Biochemist: The target is a carbohydrate-binding domain-containing protein from Leuconostoc mesenteroides.

Target sequence: MTDTTSNTLNASTGNTSNITFNSSSATITGDGATSDGNTVTISEAGTYNIEGTATDAQIIVNAPVTAAVKLVFNNVDLANQIGAVLNGNQFGSLAIEVVGTNNITTSVVVEDEESLDTINPNGAIYANGDLTIDGDGTLNISSTMNGISSDGTLTINSGTLNITKSYEALEGEIVLISQ

Starting minibinder: MVKINAYSKEFDDIKVQPAAANKKSKEVVIVFRDKDGKIVDVKKIPSDKKAREFTEEDLEEIYEEYKKER

In silico complex, binder last:
């Protein structure tokens, strides 16, 4: 046995964990994340594979400022009626790899764009720092706020982003889009 | 390959899309896509407008400048 992928992941990038949303409570295997219903908090470096469907989902990244965190959106269908689906609050680096077809929806009421400037998180996907989007999948976003919002550099390396409803579709201090 | 589908307007088989707002530089990132969705150019345009506030007239002017550079 000369090559196993699990050894490589754990040795170099932290945890490798799986998060499955469902109609009642997200289930988690592996370390670095906990759930309270469909609110999942990621508190350690690692790769977190995420799948499933929920209408009241929230993912909070609240990891050390030295932590490299990678989220793999693998055919998720997640909605939230009161705020963001992803709140990247604290981390060292944050990346989202998009695999398959993913749907992210918010329905929180925002009366106007001026109100949005005072809301935090202010996107369906939000990062309080740099955010990178990778992967060859599709990410469909329908947001009552911004689509993807970063308080740093938002880098889009690959993937298909369909943002059918939003204030700003993409927002950051700087937004970099690969050709 | 990157594809971003959001508000855009099409001129001569080129889709002109105000794809992103850069808060730090007060710029809008304009993506030009061909009929297959492939990004063929990306430009940053100084603007006080948010990306979603660009009208068809604004995008037509941007396309006309793009066309002159070819």
């Amino acid at each position: 046995m000369t090559d196993t992928t699990s050894n490589t992941l754990n040795a170099s990038t932290g945890n490798t964990s799986n998060i499955t949303f469902n109609s009642s409570s997200a289930t988690i295997t592996g370390d670095g994340a906990t759930s309270d219903g469909n609110t999942v908090t990621i508190s350690e470096a690692g790769t977190y594979n995420i799948e499933g469907t929920a209408t009241d989902a929230q993912i909070i990244v609240n990891a050390p400022v030295t932590a490299a965190v990678k989220l793999v959106f693998n055919n998720v269908d997640l909605a939230n009626q009161i705020g963001a689906v992803l709140n990247g609050n604290q981390f060292g680096s944050l990346a989202i790899e998009v695999v398959g077809t993913n749907n992210i929806t918010t329905s929180v009421v925002v009366e106007d764009e001026e109100s949005l400037d005072t809301i935090n998180p202010n996107g369906a996907i939000y990062a309080n720092g740099d955010l990178t989007i990778d992967g060859d999948g599709t990410l469909n976003i329908s947001s009552t706020m911004n689509g993807i919002s970063s308080d740093g550099t938002l880098t889009i390396n690959s993937g298909t982003l369909n943002i059918t409803k939003s204030y700003e579709a993409l927002e950051g201090e700087i937004v970099l889009i690969s050709q | 390959m990157v594809k971003i589908n959001a508000y855009s307007k099409e001129f001569d088989d080129i889709k002109v899309q105000p794809a992103a707002a850069n808060k730090k530089s007060k710029e809008v990132v304009i993506v030009f896509r061909d009929k297959d969705g492939k990004i063929v150019d990306v430009k940053k345009i100084p603007s006080d407008k948010k990306a979603r506030e660009f009208t068809e007239e604004d995008l037509e002017e941007i396309y006309e400048e793009y066309k002159k550079e070819r």

Nothing here is measured; structures and outcomes alike are computed predictions.

How does V2W+I4M+K50L change affinity for the target?

Structural biologist: It probably lowers it sharply, and no reliable pose emerges. In the starting binder, V2 rests against target I156, N157, S158 and S178, I4 against target L161, L170 and I177, and K50 against target E168. Tryptophan may be too bulky for the valine's place, but no change is isolated.

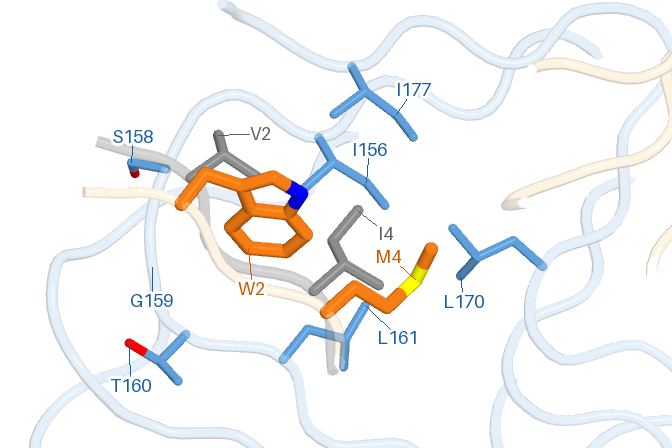
V2W and I4M near target I156, L161, L170 and I177, with old side chains gray, new ones orange and target residues blue. Here and below, any dashes link polar atoms that lie close in one sampled model; the text follows the consensus of the predictions, so the two can differ.

Biochemist: Briefly: I4S+V29M and binding?

Structural biologist: A large predicted impairment, with no dependable pose. Binder V29 only grazes the target. The likelier cause is small, polar serine leaving I4's hydrophobic patch uncovered.

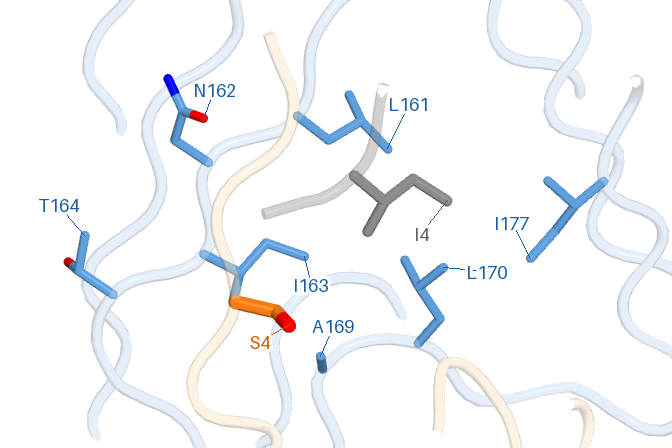
I4S laid onto the incumbent's pose, near target L161, L170 and I177.

Biochemist: What's the binding verdict on I4P+R52A?

Structural biologist: Unfavorable: much weaker predicted binding and an uncertain placement. Proline tends to disrupt strands like the binder's first. Alanine cannot reproduce loop residue R52's salt bridge to target E113 or its packing on target Y167. Either could matter.

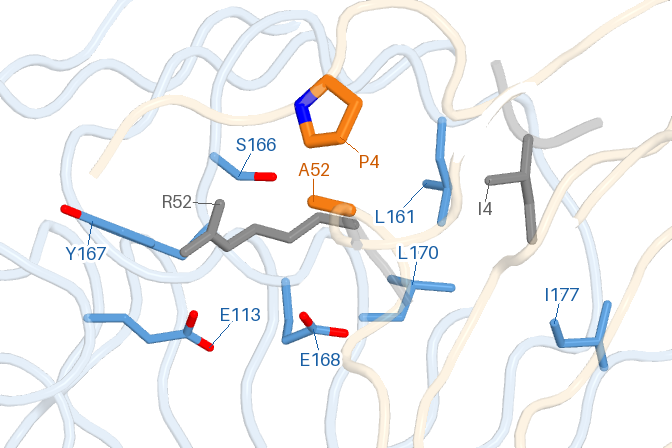
R52A and I4P laid onto the incumbent's pose, near target E113, Y167 and L161.

Biochemist: How does N5I+S25N+R52S change affinity?

Structural biologist: It probably lowers it. Binder I5 keeps the backbone pairing with target L161 and I163, but loses asparagine's hydrogen bond to target N162. Binder S52 trades the arginine's contacts for hydrogen bonds to target E168, and N25 loses a marginal touch. A new salt bridge from binder K50 to target D117 apparently doesn't compensate.

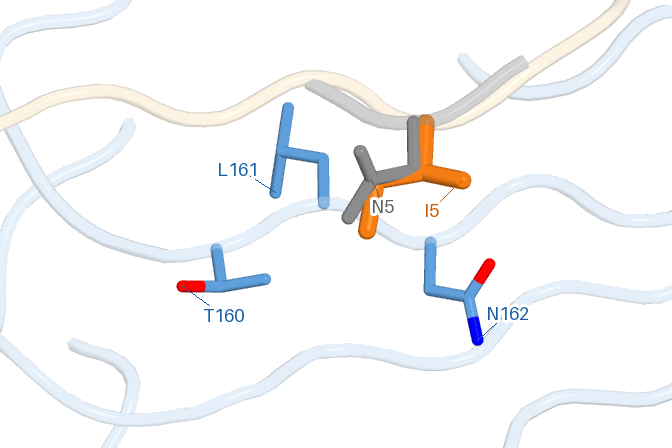
N5I beside target T160, L161 and N162.

Biochemist: Briefly: N5E+K44F and binding?

Structural biologist: Predicted to impair it. Binder position 44 stays peripheral, while E5 keeps the strand pairing but loses the hydrogen bond to target N162. That bond may need asparagine's amide, which can donate as well as accept.

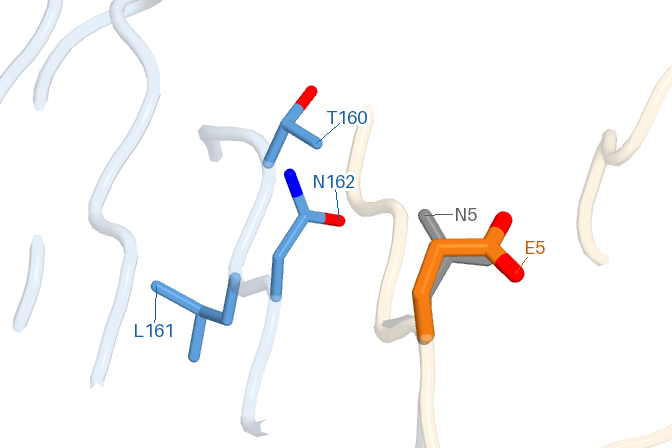
N5E beside target T160, L161 and N162.

Biochemist: What's the verdict on N5H+S25K?

Structural biologist: Unfavorable: far weaker predicted binding, without a settled pose. Binder S25 only skims target E173 and I174, so suspicion falls on histidine, whose ring may fit poorly against target N162.

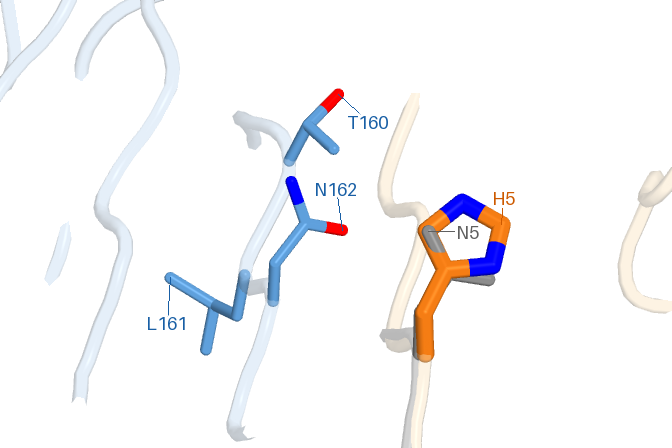
N5H beside target T160, L161 and N162.

Biochemist: How does A51N+R52Q change affinity?

Structural biologist: It probably lowers it greatly, and the binder can't be placed reliably. Binder A51 bonds to target E168 through its backbone, so asparagine might disturb the loop's shape. Glutamine lacks the arginine's charge and reach toward target E113.

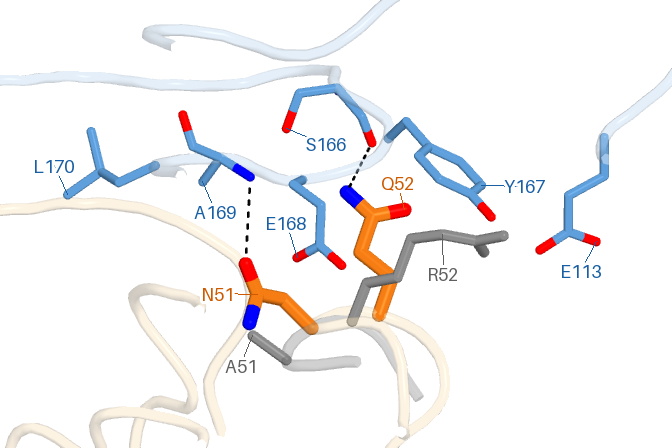
A51N and R52Q near target E113, Y167 and E168.

Biochemist: Briefly: N22G+K44F+K50D and binding?

Structural biologist: Severely impaired in the prediction, with no trustworthy pose. Binder N22, in the third strand, lies against target I174 and hydrogen-bonds to the backbone of target V175; glycine has no side chain for either job. Binder D50 would also put negative charge beside target E168. The blame can't be divided.

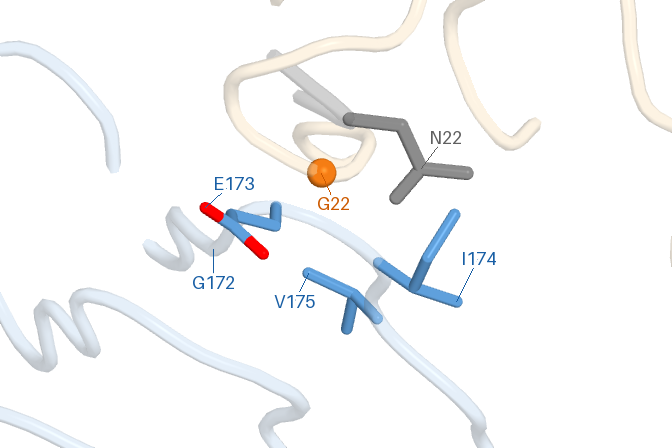
N22G laid onto the incumbent's pose, near target I174 and V175.

Biochemist: What's the verdict on K50L+E53G?

Structural biologist: Unfavorable: much weaker modelled binding and no clear pose. Removing binder E53 should relieve repulsion from target E113, but glycine may loosen the loop, and leucine removes a positive charge facing an acidic surface.

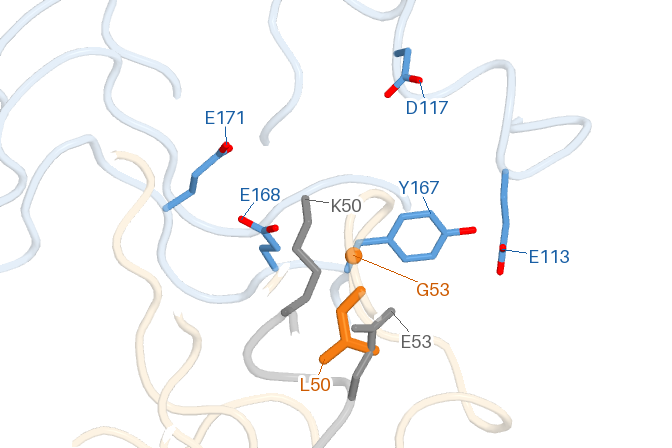
K50L and E53G near target E113, D117, E168 and E171.

Biochemist: How does K23N+A51H change affinity?

Structural biologist: It probably lowers it steeply, leaving the pose unresolved. Binder K23 forms a salt bridge with target D151 and lies along target E171 and G172. Asparagine is shorter and neutral, though histidine crowding the loop by target E168 could also be responsible.

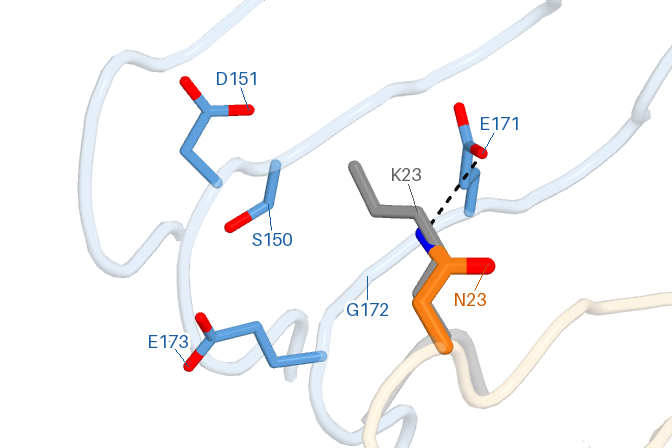
K23N near target D151, E171 and G172.

Biochemist: Briefly: M1I+R52K and binding?

Structural biologist: Expected to impair it. Binder I1 keeps the backbone bond to target G159. Binder K52 still meets target Y167 and adds a backbone bond to target E168, but loses the salt bridge to target E113, so charge alone seems insufficient. Binder I4 also slips off target L170.

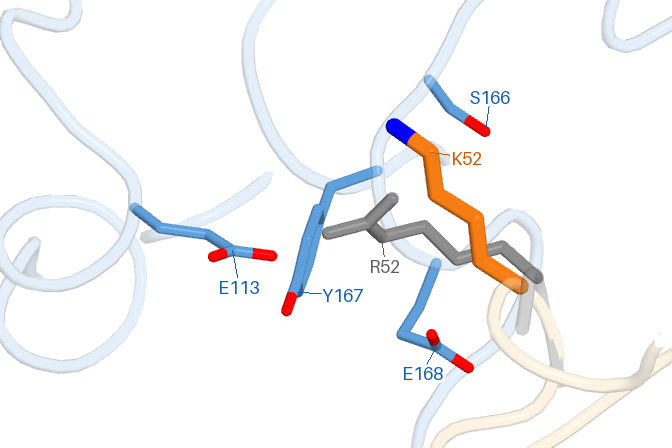
R52K near target E113, Y167 and E168.

Biochemist: What's the verdict on M1G+R52H+F54L?

Structural biologist: Favorable: stronger predicted binding, making this the incumbent. Binder H52 replaces the salt bridge with hydrogen bonds to target E113 and E168, and nestles against both and target Y167. Binder A19 gains a backbone bond to target L170. Binder G1 loses its bond to target G159, and position 54 stays off the interface. Histidine's compact, polar ring plausibly suits this spot, though it isn't tested alone.

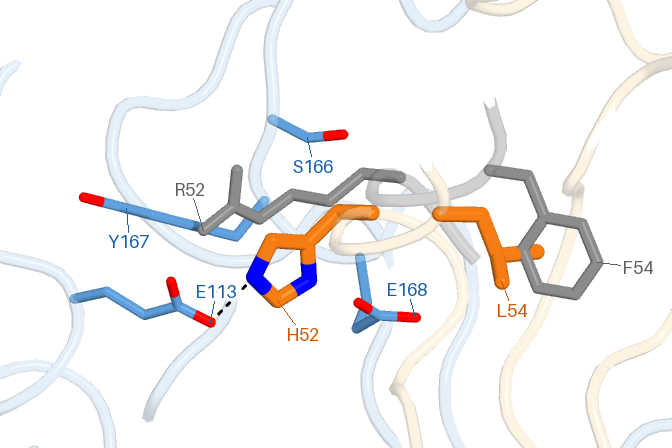
R52H and F54L, with target E113, Y167 and E168.

Biochemist: How does S25T+K44P change affinity?

Structural biologist: It probably raises it, and both changes are carried forward. Binder T25 still only brushes the target, and P44 gives up the lysine's slight contact, so neither explains the gain directly. Elsewhere, binder I4 regains contact with target L161, I39 meets target Q179, and K50 meets target E113, suggesting a subtle reseating.

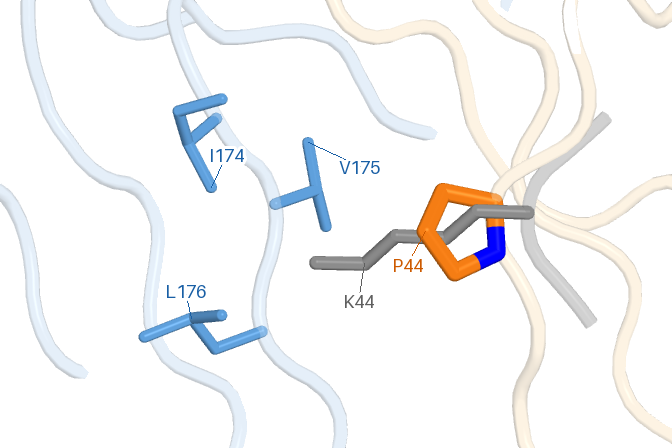
K44P near target I174, V175 and L176.

Biochemist: Briefly: I4M+Q17L and binding?

Structural biologist: A large predicted improvement, and a new incumbent. Binder M4 rests on target L170, whereas isoleucine lay against target L161 and I177. Flexible methionine may fit this hydrophobic patch better, but L17, which makes no lasting target contact, could help by stabilizing its own strand. Binder K50 loses contact with target E113. In hindsight, the first variant's trouble more likely comes from V2W or K50L.

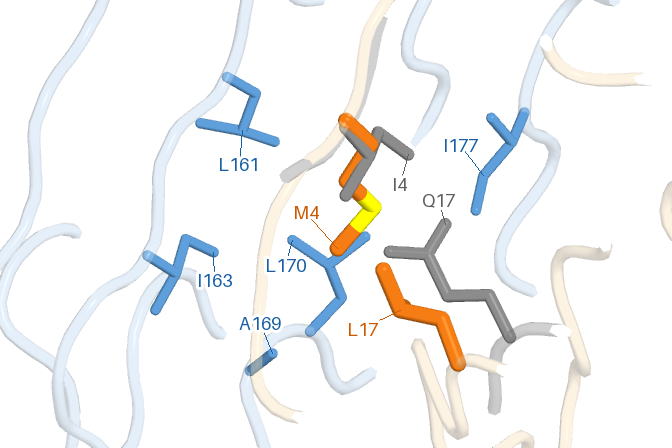
I4M and Q17L, with target L161, L170 and I177.

Biochemist: What's the verdict on N5S+V40N?

Structural biologist: Unfavorable: far weaker predicted binding, with no credible pose. Serine may be too short to reach target N162. Binder V40 bonds to target Q179 through its backbone, and asparagine, a poorer strand former, might unsettle it.

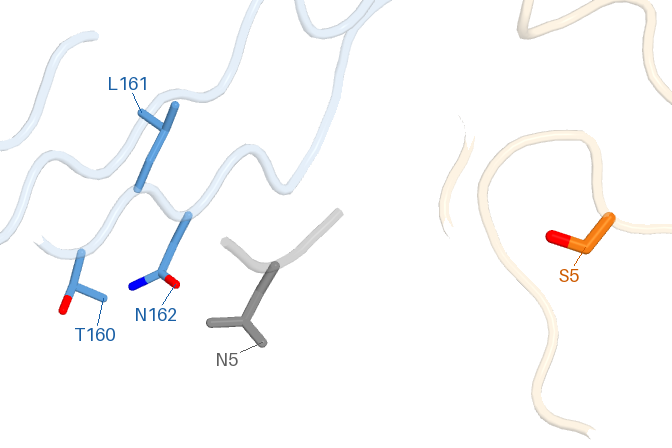
N5S laid onto the incumbent's pose, beside target L161 and N162.

Biochemist: How does N5G+A20M+H52A change affinity?

Structural biologist: It probably lowers it drastically, and the placement becomes unreliable. The binder loses the side chains that bond to target N162, E113 and E168, while methionine may overfill A20's space against target L170 and V175.

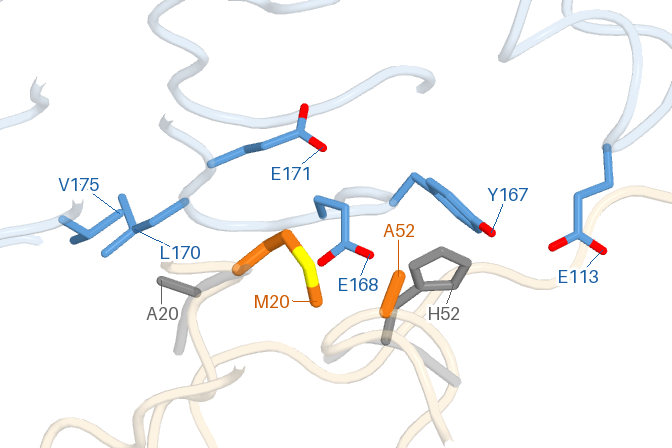
A20M and H52A near target E113, Y167, E168, L170 and V175.

Biochemist: Which design is best overall, and what does this target want?

Structural biologist: The incumbent, carrying M1G+I4M+Q17L+S25T+K44P+R52H+F54L, has a confidently modelled interface and far stronger predicted binding than the start.

Its sequence: GVKMNAYSKEFDDIKVLPAAANKKTKEVVIVFRDKDGKIVDVKPIPSDKKAHELTEEDLEEIYEEYKKER

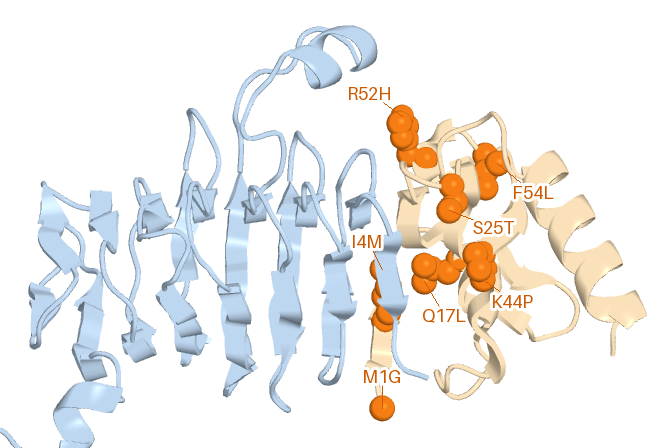
The whole final complex, target pale blue and binder pale orange, with side chains that differ from the start as orange spheres.

Structural biologist: The predictions favor backbone pairing along the target's exposed strands: binder K3 and N5 with the target stretch from G159 to I163, and binder A19, A21, K23 and K24 with the stretch from L170 to E173.

They favor hydrophobic side chains of modest bulk on the binder: valine at 2 against target I156 and I177, with methionine at 4 and alanine at 20 against target L170. Asparagine is preferred at 5, facing target N162, and at 22, bonding to the backbone of target V175. For the target's acidic loops and helix, they favor the binder's K23, K50 salt-bridging to target D117 and E171, a small A51, and H52 among target E113, Y167 and E168.

They argue against replacing binder N5, bulk at 2 or 20, serine or proline at 4, and losing the positive charge at 50. Since every variant combines changes, each of these preferences remains an inference.